The starting design was a 92-residue helical minibinder against an anti-sigma factor antagonist from Burkholderiales. All structures, and the effects of every substitution, were computed rather than measured.

Target: MTTTATYKAIGRLDTLNASAVEKNLLALLVDDVQSITMDLSELDFISSAGLRVLLVVAKAAKAKGGKLLVQSLKPSVFEVIKISGFDRIITVQA

Starting design: SNDDEELIEFLKFAKKRVIKALKDLRKLVEEGKDKEIIELKKEYPKYVGALYTLLNALLDDGIITKEEHKKYVKELDELKKKVDKIVKKYNQ

In silico complex, binder last:
Amino acid sequence: MTTTATYKAIGRLDTLNASAVEKNLLALLVDDVQSITMDLSELDFISSAGLRVLLVVAKAAKAKGGKLLVQSLKPSVFEVIKISGFDRIITVQA
Amino acid sequence: SNDDEELIEFLKFAKKRVIKALKDLRKLVEEGKDKEIIELKKEYPKYVGALYTLLNALLDDGIITKEEHKKYVKELDELKKKVDKIVKKYNQ
Repeated sequence: MTTTATYKAIGRLDTLNASAVEKNLLALLVDDVQSITMDLSELDFISSAGLRVLLVVAKAAKAKGGKLLVQSLKPSVFEVIKISGFDRIITVQA
Repeated sequence: SNDDEELIEFLKFAKKRVIKALKDLRKLVEEGKDKEIIELKKEYPKYVGALYTLLNALLDDGIITKEEHKKYVKELDELKKKVDKIVKKYNQ
């Protein structure tokens, strides 16, 4: 049985909160939870520290046979992910 | 450490994409492809903003030097001004 957890990120994902967000996301991957869906509808900015969080969590989910899916990206964050090619690492739902 | 190394390797890949995006934008402006530039209108401020964000990320993680960052930012500033003029012209 595959179970997906959800997480909503608000404001900025940067050096100031990256470690806490990472810890909270990884804590969701317990027992039968293999995948995470992140609601990014209220996320305005992502830094390289934020990209590292997504990388770490995507790897952890993949190791359990699941994935990290991000959805409802604001255009500013979407363009960062698209231009950088980060959609090769995570799944982006339009 | 391992995740830091993977982020650095990804950012090296991302550098190539950012440089290509700058080159592509310069080509559109230099070739007078106003129609293609106008079609970017909805995405243009977000597209340029993402380029600044990625250039800053590349600098912050040591992928590009401070001198390289300054050069790319100056190029992007100049391209932004030219695109702004094109968009303004077609909005009148």

The binder used its first and third helices to cover a mostly helical face of the target. On helix 1, Asp3, Asp4 and Glu6 paired with target Arg52 and Lys59, while Phe10, Phe13, Ala14 and Arg17 lay along target residues 82 to 89. Helix 3 rested mainly on target Val80 and Ile83.

## Step 1: Arg17 to Tyr

Arg17, on helix 1, hydrogen-bonded to the backbone of target Lys82 and Ile83 and packed against Ile83, Ser84 and Gly85. For predicted binding, Tyr was very harmful. No reliable pose emerged. A rigid ring probably could not replace arginine's flexible reach and multiple hydrogen-bond donors.

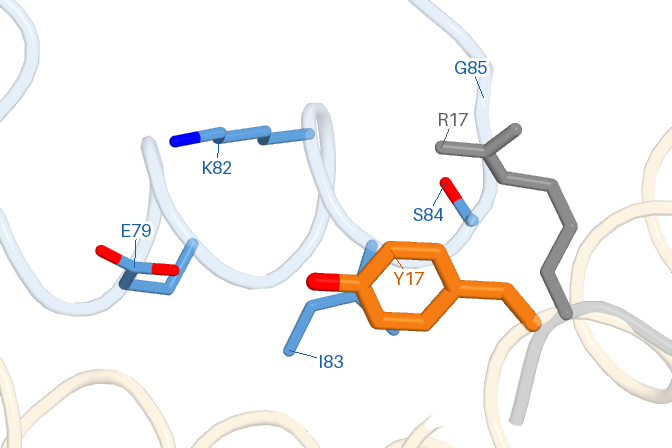
Arg17 (gray) to Tyr (orange), overlaid on the earlier pose, with target Glu79 and Lys82 to Gly85 in blue. Dashes in these pictures mark polar contacts in a single prediction; the description keeps to bonds found in a majority of the models.

## Step 2: Asp4 to Tyr

Asp4, early in helix 1, formed a salt bridge with target Arg52. The Tyr variant's predicted affinity was lower than the baseline's. Tyr4 found no lasting contact, so the charge pair was apparently lost without compensation.

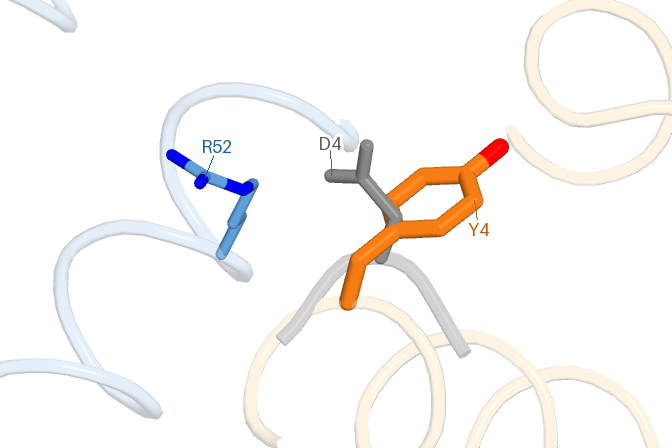
Asp4 to Tyr, with target Arg52.

## Step 3: Asp61 to Ser

Asp61, on helix 3, hydrogen-bonded to target Ser48. The Ser variant was predicted to perform better and became the baseline. Ser61 had no consistent target contact, which left the gain unexplained.

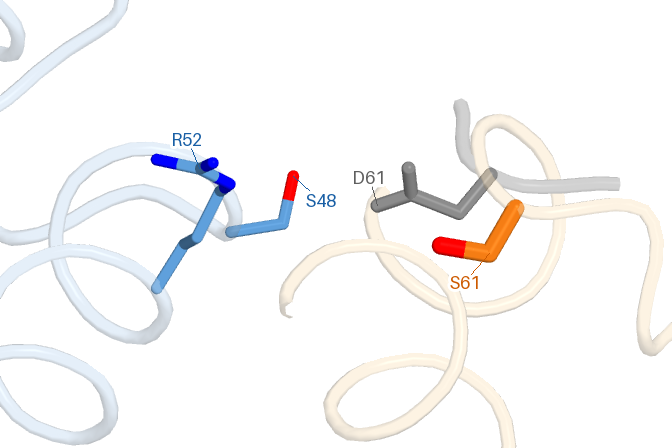
Asp61 to Ser, with target Ser48 and Arg52.

## Step 4: Ala14 to Lys

Ala14, in the middle of helix 1, sat against target Ser84. With Lys in place, modelled binding was far weaker, and the binder had no dependable pose. A long, charged side chain may not have fitted where the helix ran so close to the target.

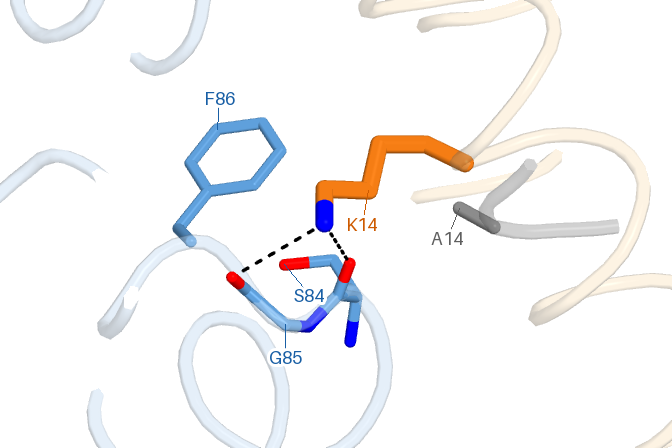
Ala14 to Lys, with target Ser84, Gly85 and Phe86.

## Step 5: Asp4 to Leu

Leu replaced the aspartate that paired with target Arg52. The substitution was harmful to predicted binding. Like Tyr, Leu made no stable contact, suggesting that this position contributed through charge rather than packing.

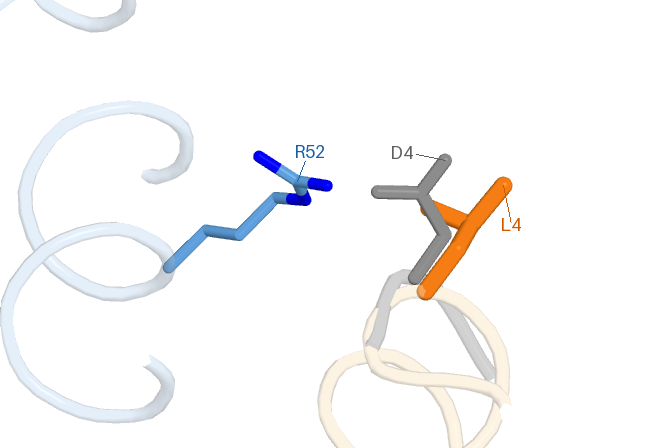
Asp4 to Leu, with target Arg52.

## Step 6: Arg17 to Ser

Ser replaced the arginine that bonded to the backbone of target Lys82 and Ile83. Computed affinity fell below the baseline's. Ser17 only grazed target Ile83 and was presumably too short to reach those backbone groups.

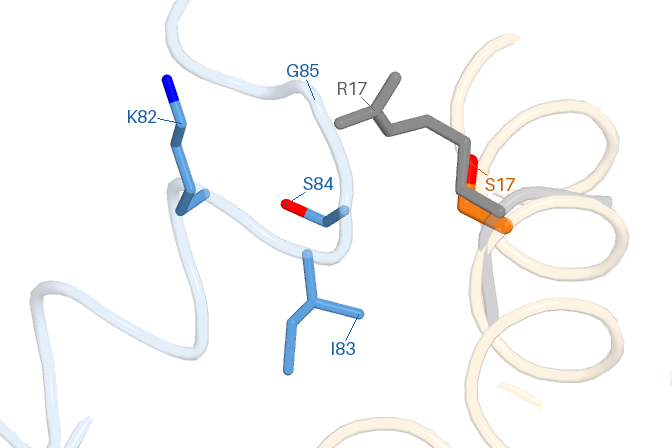
Arg17 to Ser, with target Lys82 to Gly85.

## Step 7: Phe13 to Glu, Ala14 to Met, Arg17 to Leu

These helix 1 residues lay against target Arg88, Ser84 and the Lys82 to Gly85 stretch, respectively. The variant was predicted to perform far worse than the baseline. Met14 still met target Ser84, but binder Phe10 no longer did. Glu13 only brushed target Arg88, and Leu17 made faint contacts without hydrogen bonds. Losing Arg17 was a plausible cause, though not separable from the other substitutions.

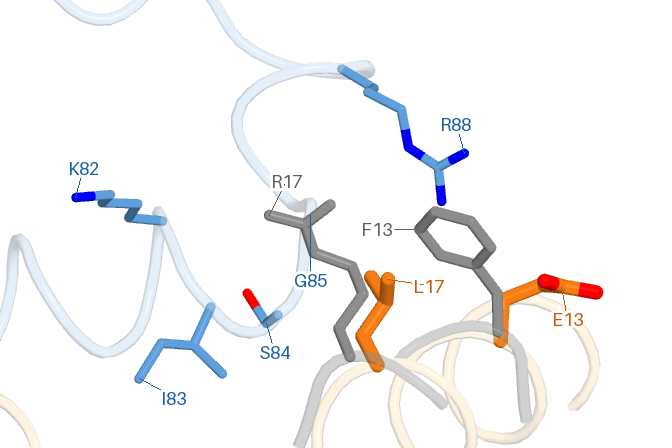
Arg17 to Leu and Phe13 to Glu, with target Lys82 to Gly85 and Arg88.

## Step 8: Leu7 to Phe

Leu7, on helix 1, packed against target Arg52 and Leu55. With Phe in place, predicted binding was stronger, and this variant, which kept Ser61, became the baseline. The ring retained both contacts and added target Ser48 and Leu51. Its broader nonpolar face probably covered this stretch of helix more completely.

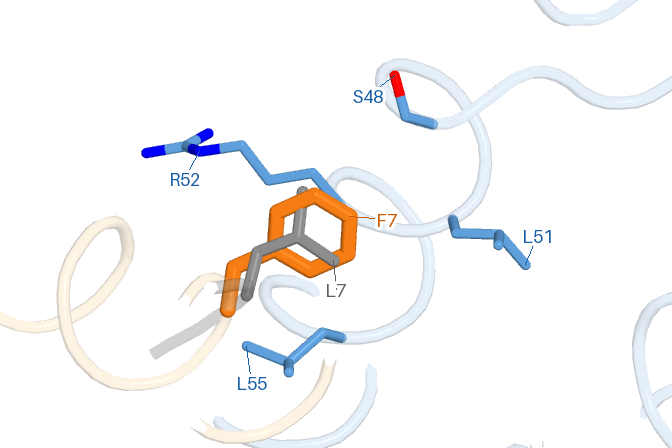
Leu7 to Phe, with target Ser48, Leu51, Arg52 and Leu55.

## Step 9: Asp3 to Glu, Phe7 to Gln, Leu54 to Ala

Asp3 touched target Val56 and paired with Lys59, Phe7 covered the patch around Leu51, and Leu54, on helix 3, packed against target Val80, Ile83 and Ser84. Together, the substitutions were very harmful to modelled binding. Gln7 touched target Leu55 and hydrogen-bonded to Lys59, while Glu3 and Ala54 made only glancing contacts. The salt bridges from binder residues 3, 4 and 6 all disappeared. The new contacts elsewhere apparently could not offset the lost packing and charge pairs.

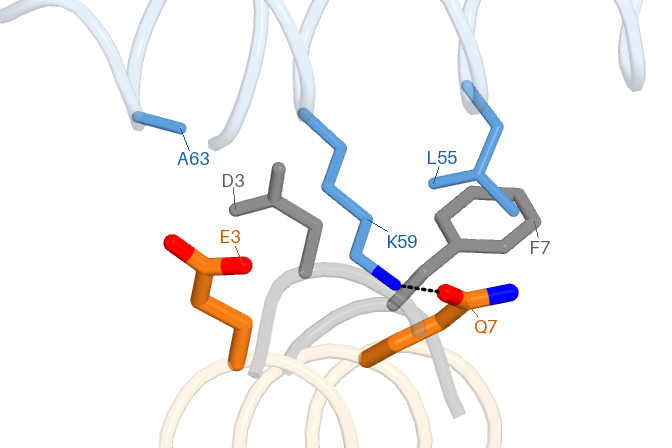
Phe7 to Gln and Asp3 to Glu, with the old binder overlaid on the new pose beside target Leu55, Lys59 and Ala63.

## Step 10: Phe7 to Ile, Phe10 to Glu, Lys46 to Ser

Phe7 lay on the target's Leu51 patch, Phe10 on its Ser84, Gly85, Phe86 and Ile89, and the loop residue Lys46 on its Pro75 and Ser76. Predicted affinity was about the same, and the baseline stayed unchanged. Ile7 shifted to target Leu55, Val56 and Lys59, and Glu10 formed a salt bridge with Arg88. Ser46 gained a backbone hydrogen bond to target Glu79, and binder Tyr44 settled against Glu79 and Lys82. These gains may have balanced the loss of both rings and of Asp3's salt bridge.

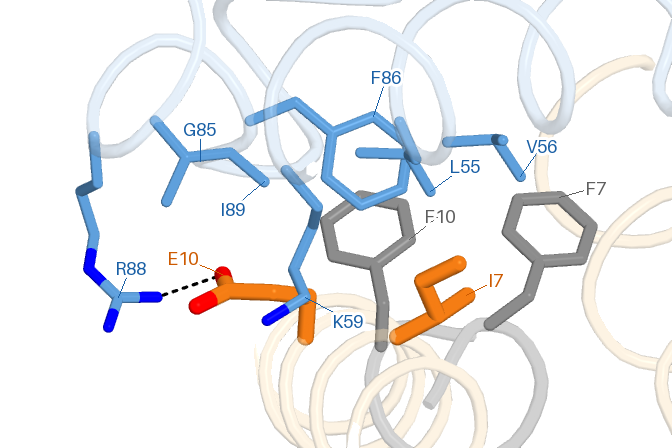
Phe10 to Glu and Phe7 to Ile, with target Leu55, Val56, Lys59, Gly85, Phe86, Arg88 and Ile89.

## Step 11: Phe7 to Val, Ala21 to Gln, Lys46 to Thr

Phe7 spanned target Ser48, Leu51, Arg52 and Leu55, Ala21 on helix 1 skimmed target Ile83, and Lys46 rested on target Pro75 and Ser76. The variant was predicted to perform worse than the baseline. Thr46 hydrogen-bonded to target Glu79 and Gln21 changed little, but Val7 reached only Leu55, and binder Asp4 lost its salt bridge. Weaker anchoring of helix 1 may have outweighed the loop's new bonds.

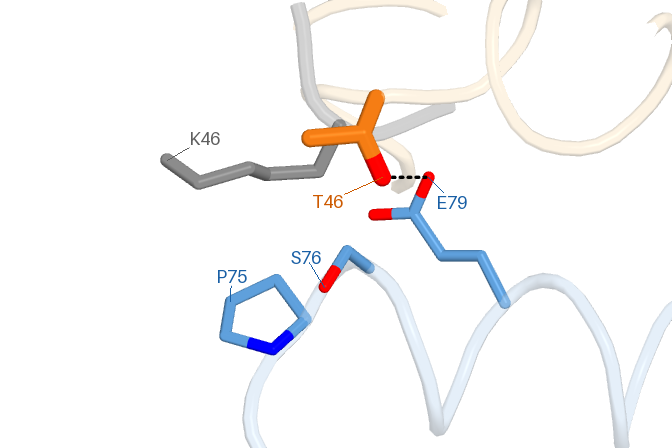
Lys46 to Thr, with target Pro75, Ser76 and Glu79.

## Step 12: Phe10 to Met

Phe10 packed against target Ser84, Gly85, Phe86 and Ile89. With Met in place, computed binding was weaker. Met10 kept target Phe86 and Ile89 and reached Leu55, but left Ser84 and Gly85, and binder Arg17 also lost Ser84. The flexible chain seemingly fitted this surface less well than the flat ring.

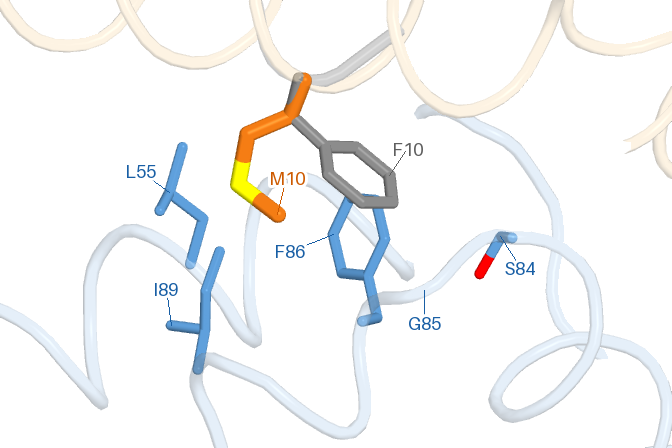
Phe10 to Met, with target Leu55, Ser84, Gly85, Phe86 and Ile89.

## Step 13: Val29 to Ile, Tyr47 to Phe, Ser61 to Asp

Val29, on helix 1, had no regular target contact. On helix 3, Tyr47 packed against target Glu79 and Ile83, and Ser61 grazed target Ser48. The combination was beneficial for predicted binding and became the baseline.

Ile29 stayed out of the interface, and Asp61 restored the hydrogen bond to target Ser48. Phe47 and binder Lys46 both made backbone hydrogen bonds to target Glu79, while binder Tyr44 packed against Glu79 and Lys82. Better seating of the loop was a possible reason, but no substitution could be credited alone, and Ser had earlier been favored at position 61.

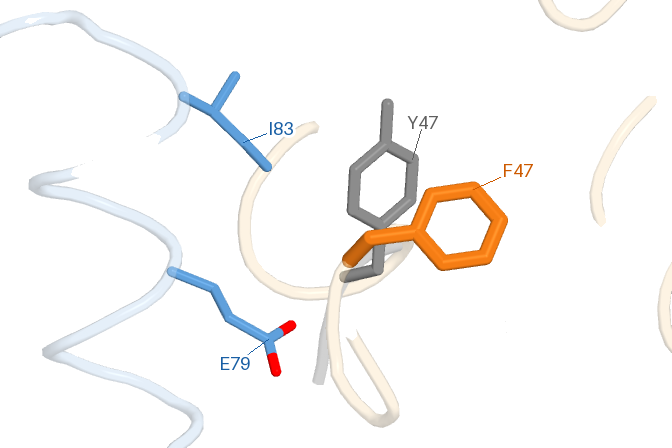
Tyr47 to Phe, with target Glu79 and Ile83.

## Step 14: Arg17 to Asn, Phe47 to Leu, Leu54 to Glu

Arg17 bonded to the target backbone at Lys82 and Ile83, Phe47 had a backbone bond to target Glu79, and Leu54 covered target Val80, Ile83 and Ser84. Predicted affinity was far below the baseline's, and no trustworthy pose was found. Shortening residue 17 and placing a charge on a largely nonpolar patch could both have contributed.

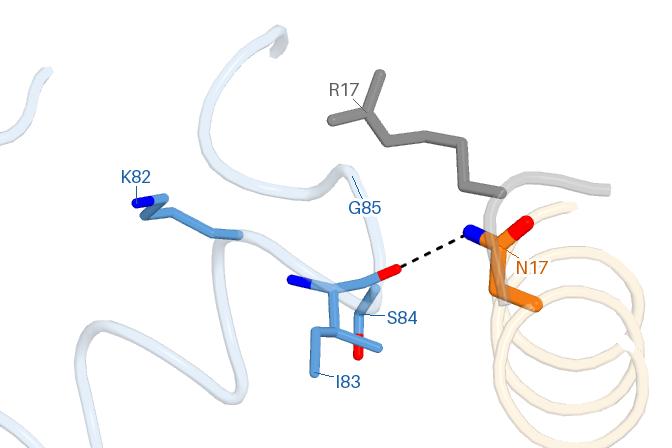
Arg17 to Asn, with target Lys82 to Gly85.

## Step 15: Phe7 to Leu

Phe7, in contact with target Ser48, Leu51, Arg52 and Leu55, reverted to the starting residue. The variant was predicted to perform far worse than the baseline. Leu7 touched only target Arg52, and a new salt bridge from binder Asp61 to that arginine did not appear to compensate. As in step 8, the ring's wider coverage seemed to matter.

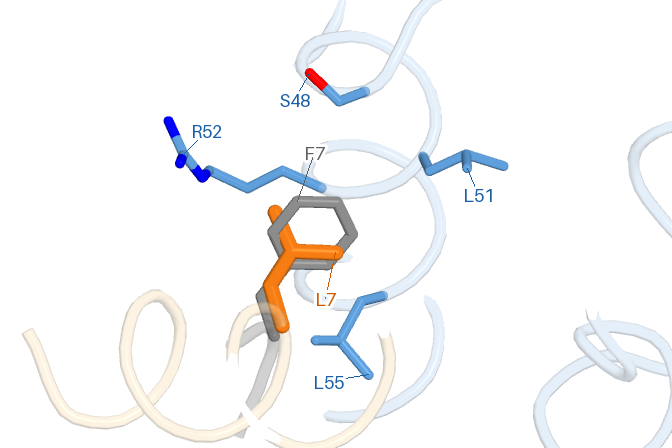
Phe7 to Leu, with target Ser48, Leu51, Arg52 and Leu55.

## Step 16: Asp3 to Ser, Phe7 to Leu, Ala50 to Val

Asp3 paired with target Lys59, Phe7 covered the Leu51 patch, and Ala50, on helix 3, packed against target Glu79 and Val80. With these substitutions, modelled binding was far weaker. Val50 additionally reached target Ile83, and binder Asp61 paired with Arg52. However, Leu7 missed target Ser48 and Leu51, binder residues 3 and 4 lost their salt bridges, and binder Lys46 left target Pro75 and Ser76. Given step 15, Leu7 alone might have explained the drop.

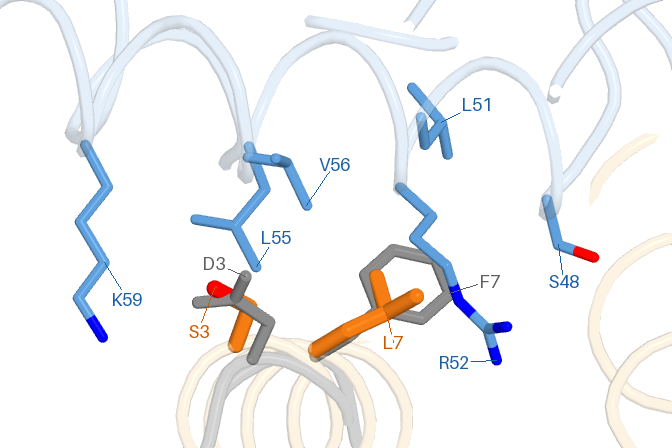
Phe7 to Leu and Asp3 to Ser, with target Ser48, Leu51, Arg52, Leu55, Val56 and Lys59.

## What the target wanted

The best design came from step 13 and differed from the start by Leu7 to Phe, Val29 to Ile and Tyr47 to Phe. Its predicted binding was far better than the starting design's, with a confidently modelled interface.

Final design: SNDDEEFIEFLKFAKKRVIKALKDLRKLIEEGKDKEIIELKKEYPKFVGALYTLLNALLDDGIITKEEHKKYVKELDELKKKVDKIVKKYNQ

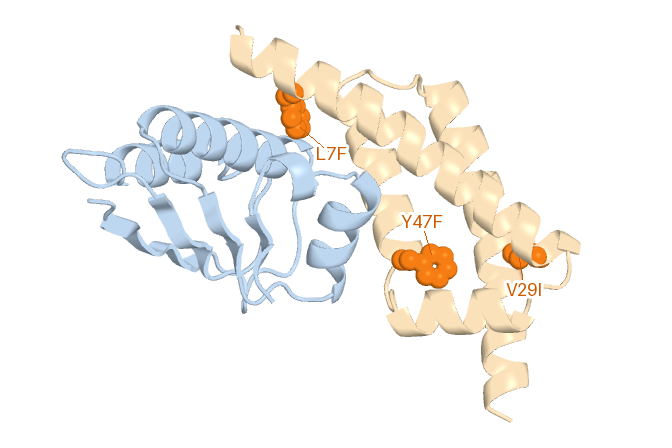
The final complex, with the target pale blue, the binder pale orange and the side chains that differ from the start as orange spheres.

On binder helix 1, the predictions favored Phe7 across target Ser48, Leu51, Arg52 and Leu55, a small residue at 14 beside target Ser84, and Arg17 reaching the backbone of target Lys82 and Ile83. Phe10 suited the surface around target Phe86, although one combination replaced both Phe7 and Phe10 at no evident cost. Asp4 was preferred opposite target Arg52, and the best design kept acidic residues 3 and 6 against Lys59.

Around helix 3, the favored design placed Leu54 on target Val80 and Ile83 and made backbone hydrogen bonds from residues 46 and 47 to target Glu79, though these features were changed only in combinations. The preference at position 61 remained unsettled. The predictions argued against replacing Arg17, putting Lys at 14, removing the charge at 4, or using Leu at 7 or Met at 10.